User: How does this starting minibinder sit on its target, the flagellar protein FliS from Rhodobacterales?

Target: MYIQDQKVHFNDVSDPHTTILIVMKELNKSLRKIADPANPASKVRTEFSKAFTSNYILQSSLDFANGGEIAENLYRLYEYCRQQLLKAFARRTDHNLGTCIVLLDEIIQAWEGIGDKKEG

Starting binder: MSELELLFELFIEIFDEWDENGGYFDEEEYEEIIDENEDMDEEEKKRAKSLVKAAEEIFKEMRKYKKEEQ

Advisor: It binds in the model through its first and third helices. On helix 1, L4, L7, F8, F11, F15 and W18 cover a strip of the target running from F10 and I57 past F52 to F89, while D16 and D19 pair with the target's R45. Helix 3 lies along the target's Y56, L86, F89 and A90.

These structures are computed, and every effect on binding is a judgment drawn from a model's rating of the interface, with nothing measured. Each variant is compared with the parent sequence, the best design up to that point.

User: The binder's L4, on helix 1, rests against the target's F10 and I57. What does L4F do?

Advisor: It is predicted to weaken binding greatly. The ring keeps both partners, but the binder's F8 loses the target's S54 and I57, so the extra bulk probably crowds its neighbor.

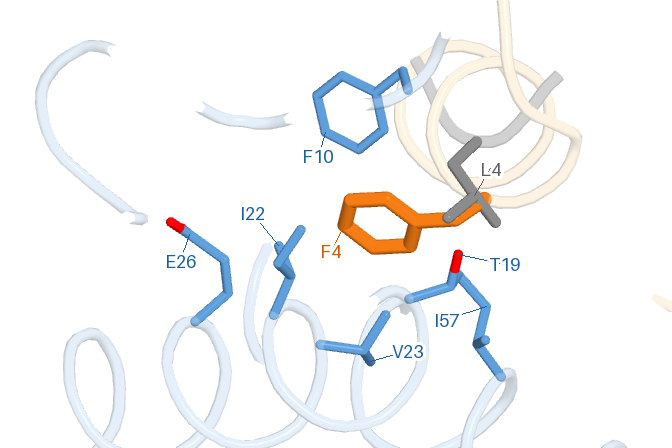
L4F near the target's F10 and I57, with the old side chain gray, the new one orange and target residues blue. Each close-up shows one of several predicted models, with close polar atoms joined by dashes; a bond that most other predictions lack is treated as absent in the text.

User: What about F8L, one turn along?

Advisor: The binder's F8 lies across the target's K50, T53, S54 and I57. With leucine, predicted affinity is far lower, and the model cannot place the binder reliably. Leucine is hydrophobic too, but may cover too little of this patch.

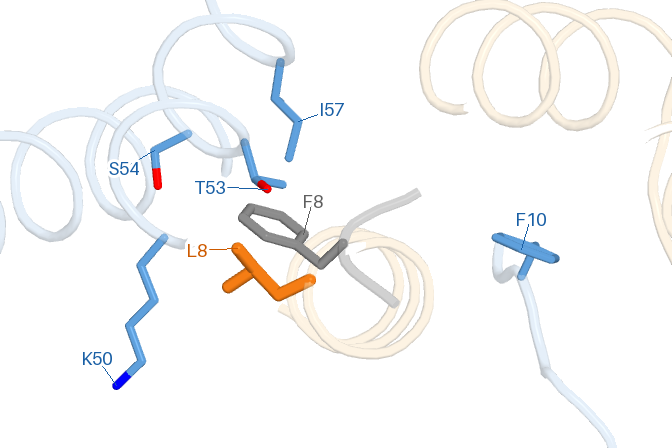
F8L beside the target's K50, T53, S54 and I57.

User: And F8K, on that same patch?

Advisor: The predicted effect is strongly negative, again with no dependable binding arrangement. Lysine gives up the broad ring, and its charge could also be unwelcome near the target's K50.

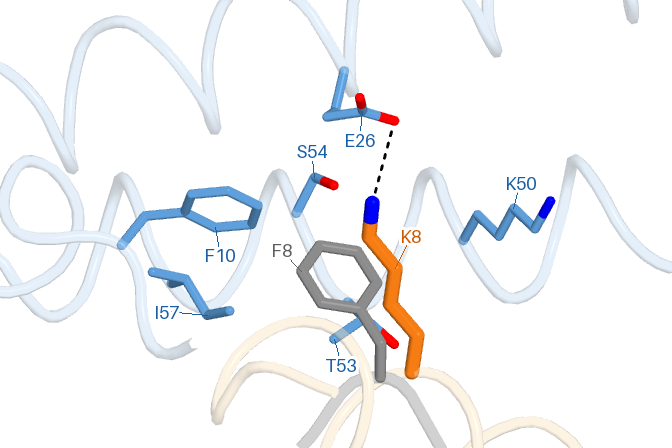
F8K with the target's E26, K50, T53 and I57.

User: The binder's D16 forms a salt bridge with the target's R45. How does D16P fare?

Advisor: It ranks far lower, and its position on the target is uncertain. Proline lacks the backbone NH that helical hydrogen bonding needs, so it probably distorts helix 1.

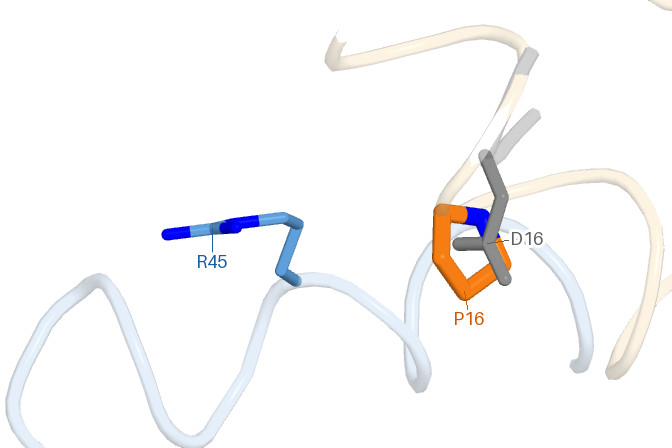
D16P near the target's R45.

User: On helix 3, the binder's F59 touches the target's F89. What happens with F59S?

Advisor: Predicted binding drops sharply, and no convincing complex emerges. Small, polar serine may leave a gap at the interface, in the binder's own core, or both.

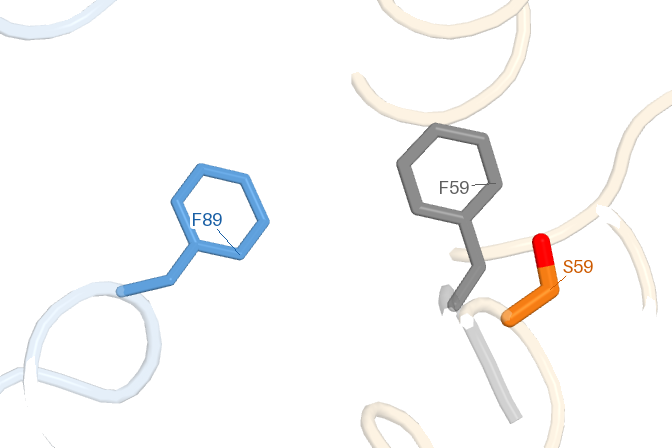
F59S beside the target's F89.

User: What does Y65W change?

Advisor: The binder's Y65, late in helix 3, hydrogen-bonds to the target's Q83 and the backbone of R92, and leans on L86, K87 and R92. Tryptophan is predicted to diminish binding. It keeps the packing and adds the target's A90, but both hydrogen bonds go, as do the binder's D16 salt bridge and K66 contact. Tyrosine's pairing of ring and hydroxyl seems to suit this partly polar site better.

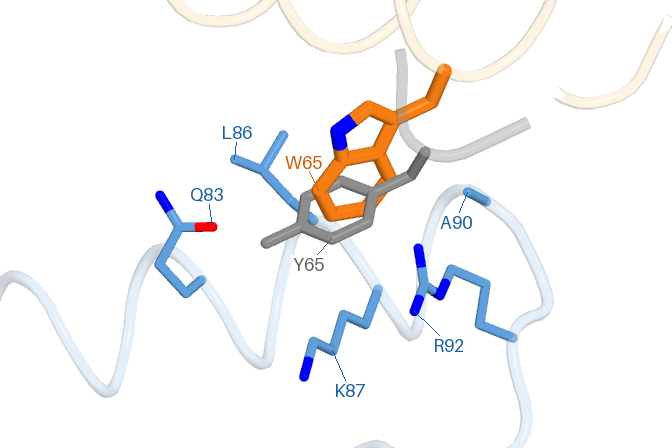
Y65W among the target's Q83, L86, K87, A90 and R92.

User: The binder's L51, on helix 3, sits against the target's Y56. What about L51Y?

Advisor: This variant ranks much lower. The new ring only grazes Y56, and the binder shifts. Its E5 reaches the target's H9 and F10, but its F11 leaves S49 and F52, and its I58 leaves L86. Tyrosine probably does not fit the original arrangement.

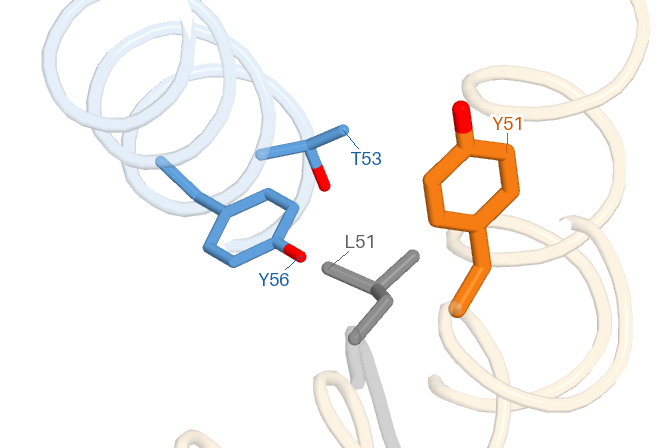
L51Y near the target's T53 and Y56.

User: The binder's E5, on helix 1, has no consistent partner on the target. Does E5M matter?

Advisor: Yes, predicted affinity is lower. Methionine finds no lasting partner either, and the binder's F8 loses the target's I57. The contacts offer no clear explanation.

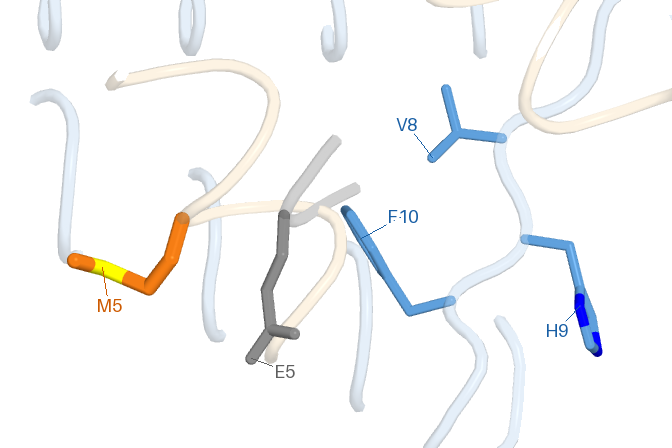
E5M near the target's V8, H9 and F10.

User: At the end of helix 3, the binder's E68 just brushes the target's R92. What does E68D do?

Advisor: Predicted binding is essentially unchanged. Aspartate keeps the charge and the faint contact. Elsewhere, the binder's L51 and E69 gain contacts while its L4 and F8 lose some, with no net effect.

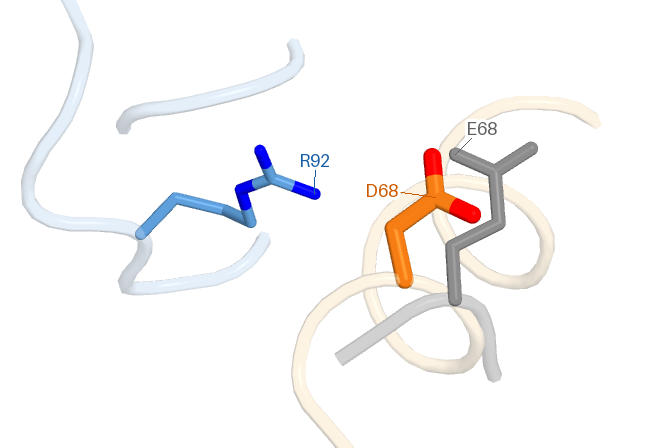
E68D beside the target's R92.

User: The binder's I58, midway along helix 3, meets the target's F52 and L86. How about I58F?

Advisor: The predicted effect is negative. The ring keeps both and reaches the target's L85, but the binder's F8 loses S54 and I57, and its F59 loses F89. A local gain in packing seems to come at the expense of the wider fit.

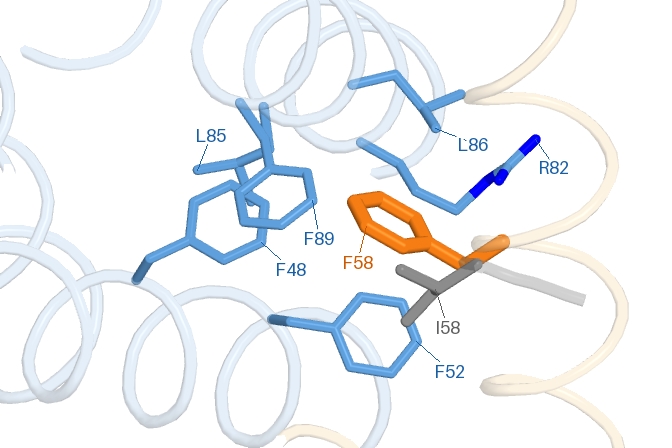
I58F among the target's F52, L85 and L86.

User: Back on helix 1, the binder's F11 lies against the target's S49 and F52. What comes of F11W?

Advisor: It is predicted to diminish binding severely, and the model settles on no trustworthy placement. The larger double ring is probably too big for this central spot.

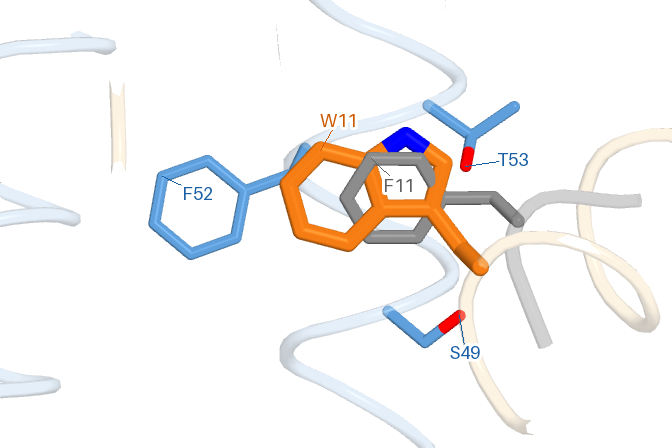
F11W with the target's S49, F52 and T53.

User: What if D16, the binder's salt-bridge partner for the target's R45, becomes glutamate in D16E?

Advisor: It ranks about level with the parent sequence. Glutamate makes no regular target contact, and the binder's D19 stops packing against R45. The salt bridge from position 16 therefore looks dispensable, which supports helix distortion as proline's problem.

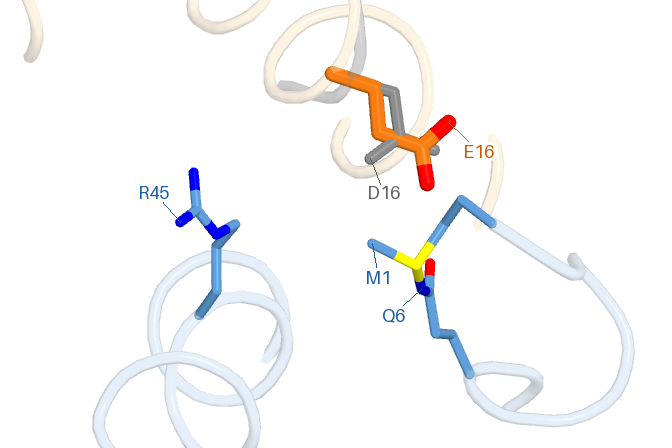
D16E with the target's M1, Q6 and R45.

User: And D16F, at the same position?

Advisor: That is predicted to weaken binding. The ring only skims the target's R45 and T46. The binder's I12 and M62 gain packing, while its D19 and F59 lose some. Since glutamate is tolerated without the bridge, this exposed site may simply prefer an acidic side chain to an oily one.

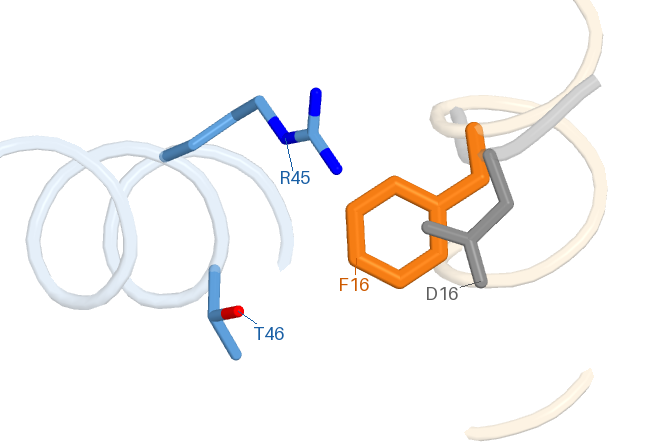
D16F near the target's R45 and T46.

User: The binder's Y65 has both packing and hydrogen bonds, including one to the target's Q83. What does Y65S do?

Advisor: Predicted affinity is far lower, with no reliable docking. Serine has a hydroxyl but lacks the reach and the ring. Tryptophan costs less, suggesting that the aromatic surface does much of the work.

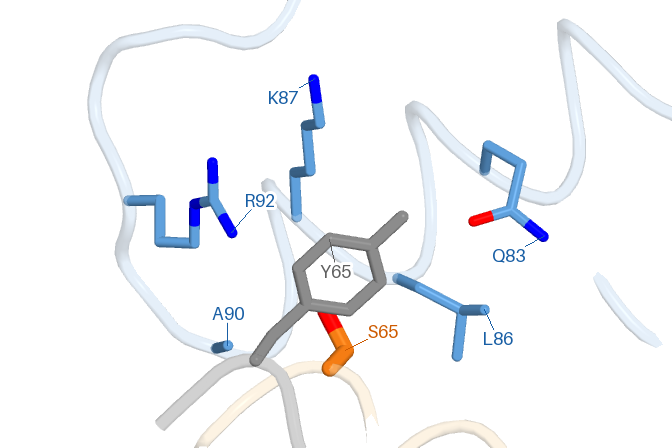
Y65S among the target's Q83, L86, K87, A90 and R92.

User: How does F8H compare, on the target's K50, T53, S54 and I57?

Advisor: It ranks far lower, and the complex is poorly defined. Histidine is flat but smaller and more polar, so a ring alone is apparently not enough.

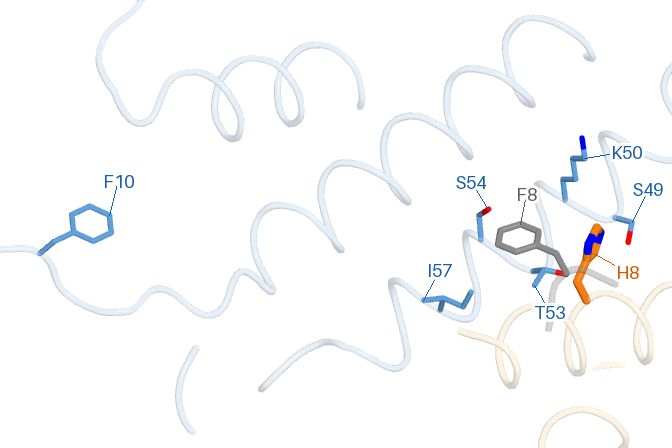
F8H beside the target's K50, T53, S54 and I57.

User: The binder's A54, on helix 3, touches the target's Y56. What about A54L?

Advisor: The predicted effect is heavily negative. Leucine still touches Y56, but the binder moves. Its E3, I12 and L51 find new contacts, while L4 and F8 lose the target's I57. Alanine's small size probably lets the helix lie close.

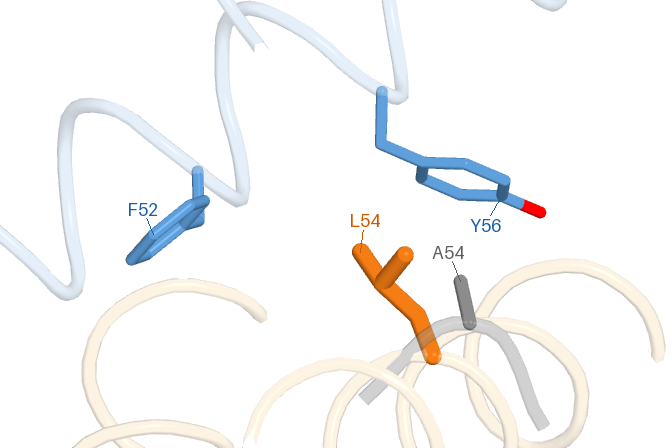
A54L next to the target's F52 and Y56.

User: The binder's M62, on helix 3, covers the target's F89 and A90. What happens with M62Y?

Advisor: It is predicted to boost binding, and this variant becomes the parent sequence. Tyrosine keeps the same partners, and its rigid ring may cover them better than flexible methionine. The binder's F59 loses the target's F89, hinting that F59 matters more for supporting the fold than for that contact.

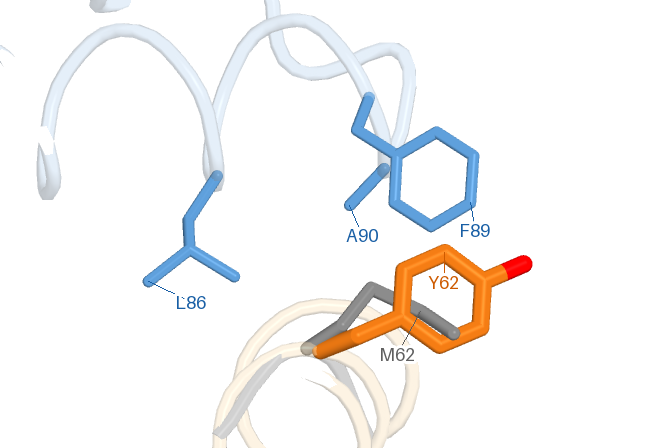
M62Y with the target's L86, F89 and A90.

User: In this parent sequence, the binder's I12 on helix 1 makes only light contact with the target's S49. What does I12L do?

Advisor: Predicted affinity is higher, so I12L joins M62Y in the parent sequence. Leucine touches S49 just as lightly, and the binder's I58 loses the target's L86, so contacts do not explain the gain. Leucine's greater preference for helices may contribute.

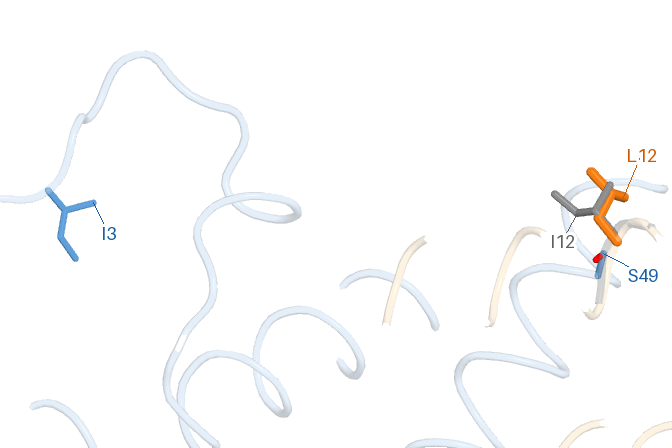
I12L near the target's I3 and S49.

User: The binder's F8 now reaches the target's F10 and E26 as well as K50, T53, S54 and I57. How does F8V fare?

Advisor: It ranks lower and is not kept. Valine holds only K50 and T53. The binder's L12 and F59 gain packing, but its L4 loses the target's F10, and its S50 loses a hydrogen bond to Y56. Like the other replacements here, valine probably cannot supply phenylalanine's broad hydrophobic face. The drop is milder, but the parent sequence differs too.

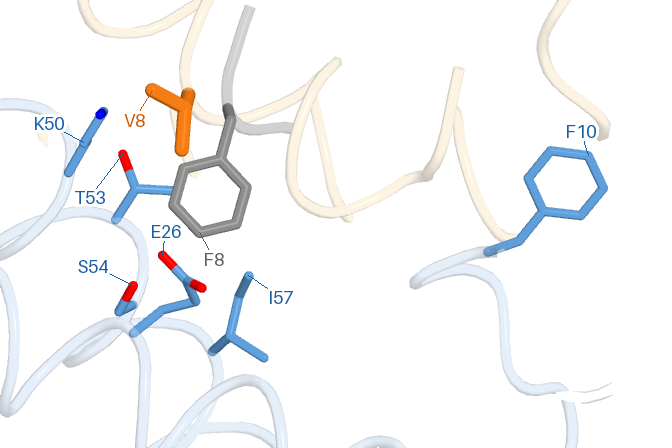
F8V with the target's F10, E26, K50, T53, S54 and I57.

User: Which design is best overall?

Advisor: The one carrying I12L and M62Y. It ranks far higher than the start, and its interface is predicted with confidence.

Final binder: MSELELLFELFLEIFDEWDENGGYFDEEEYEEIIDENEDMDEEEKKRAKSLVKAAEEIFKEYRKYKKEEQ

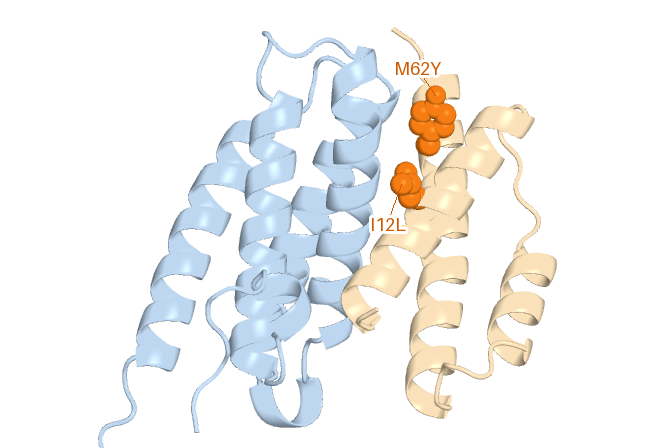
The final complex, with the target pale blue, the binder pale orange and the changed side chains as orange spheres.

User: So what does this target want from a binder?

Advisor: The predictions favor closely fitted hydrophobic side chains on both helices. On helix 1, that means leucine at 4 against the target's F10 and I57, phenylalanine at 8 across the patch from K50 to I57, and phenylalanine at 11 against F52. Leucine is preferred to isoleucine at 12, and either acid suits 16, near the target's R45. The binder's L7, F15, W18 and D19 also make contact, but no mutation tests them.

On helix 3, they favor leucine at 51 and a small alanine at 54 against the target's Y56, isoleucine at 58 against F52, and phenylalanine at 59. Tyrosine suits 62, over the target's F89 and A90, and also 65, where it combines packing on L86 and K87 with a hydrogen bond to Q83. Acids border this end, with the binder's E61 and E68 pairing with the target's R82 and R92.

The predictions argue against added bulk at 4, 11, 51, 54 and 58, against giving up the native rings at 8, 59 and 65, against proline at 16, and against hydrophobic replacements at 5 and 16. A larger side chain can keep or extend its own contacts and still disturb the fit elsewhere.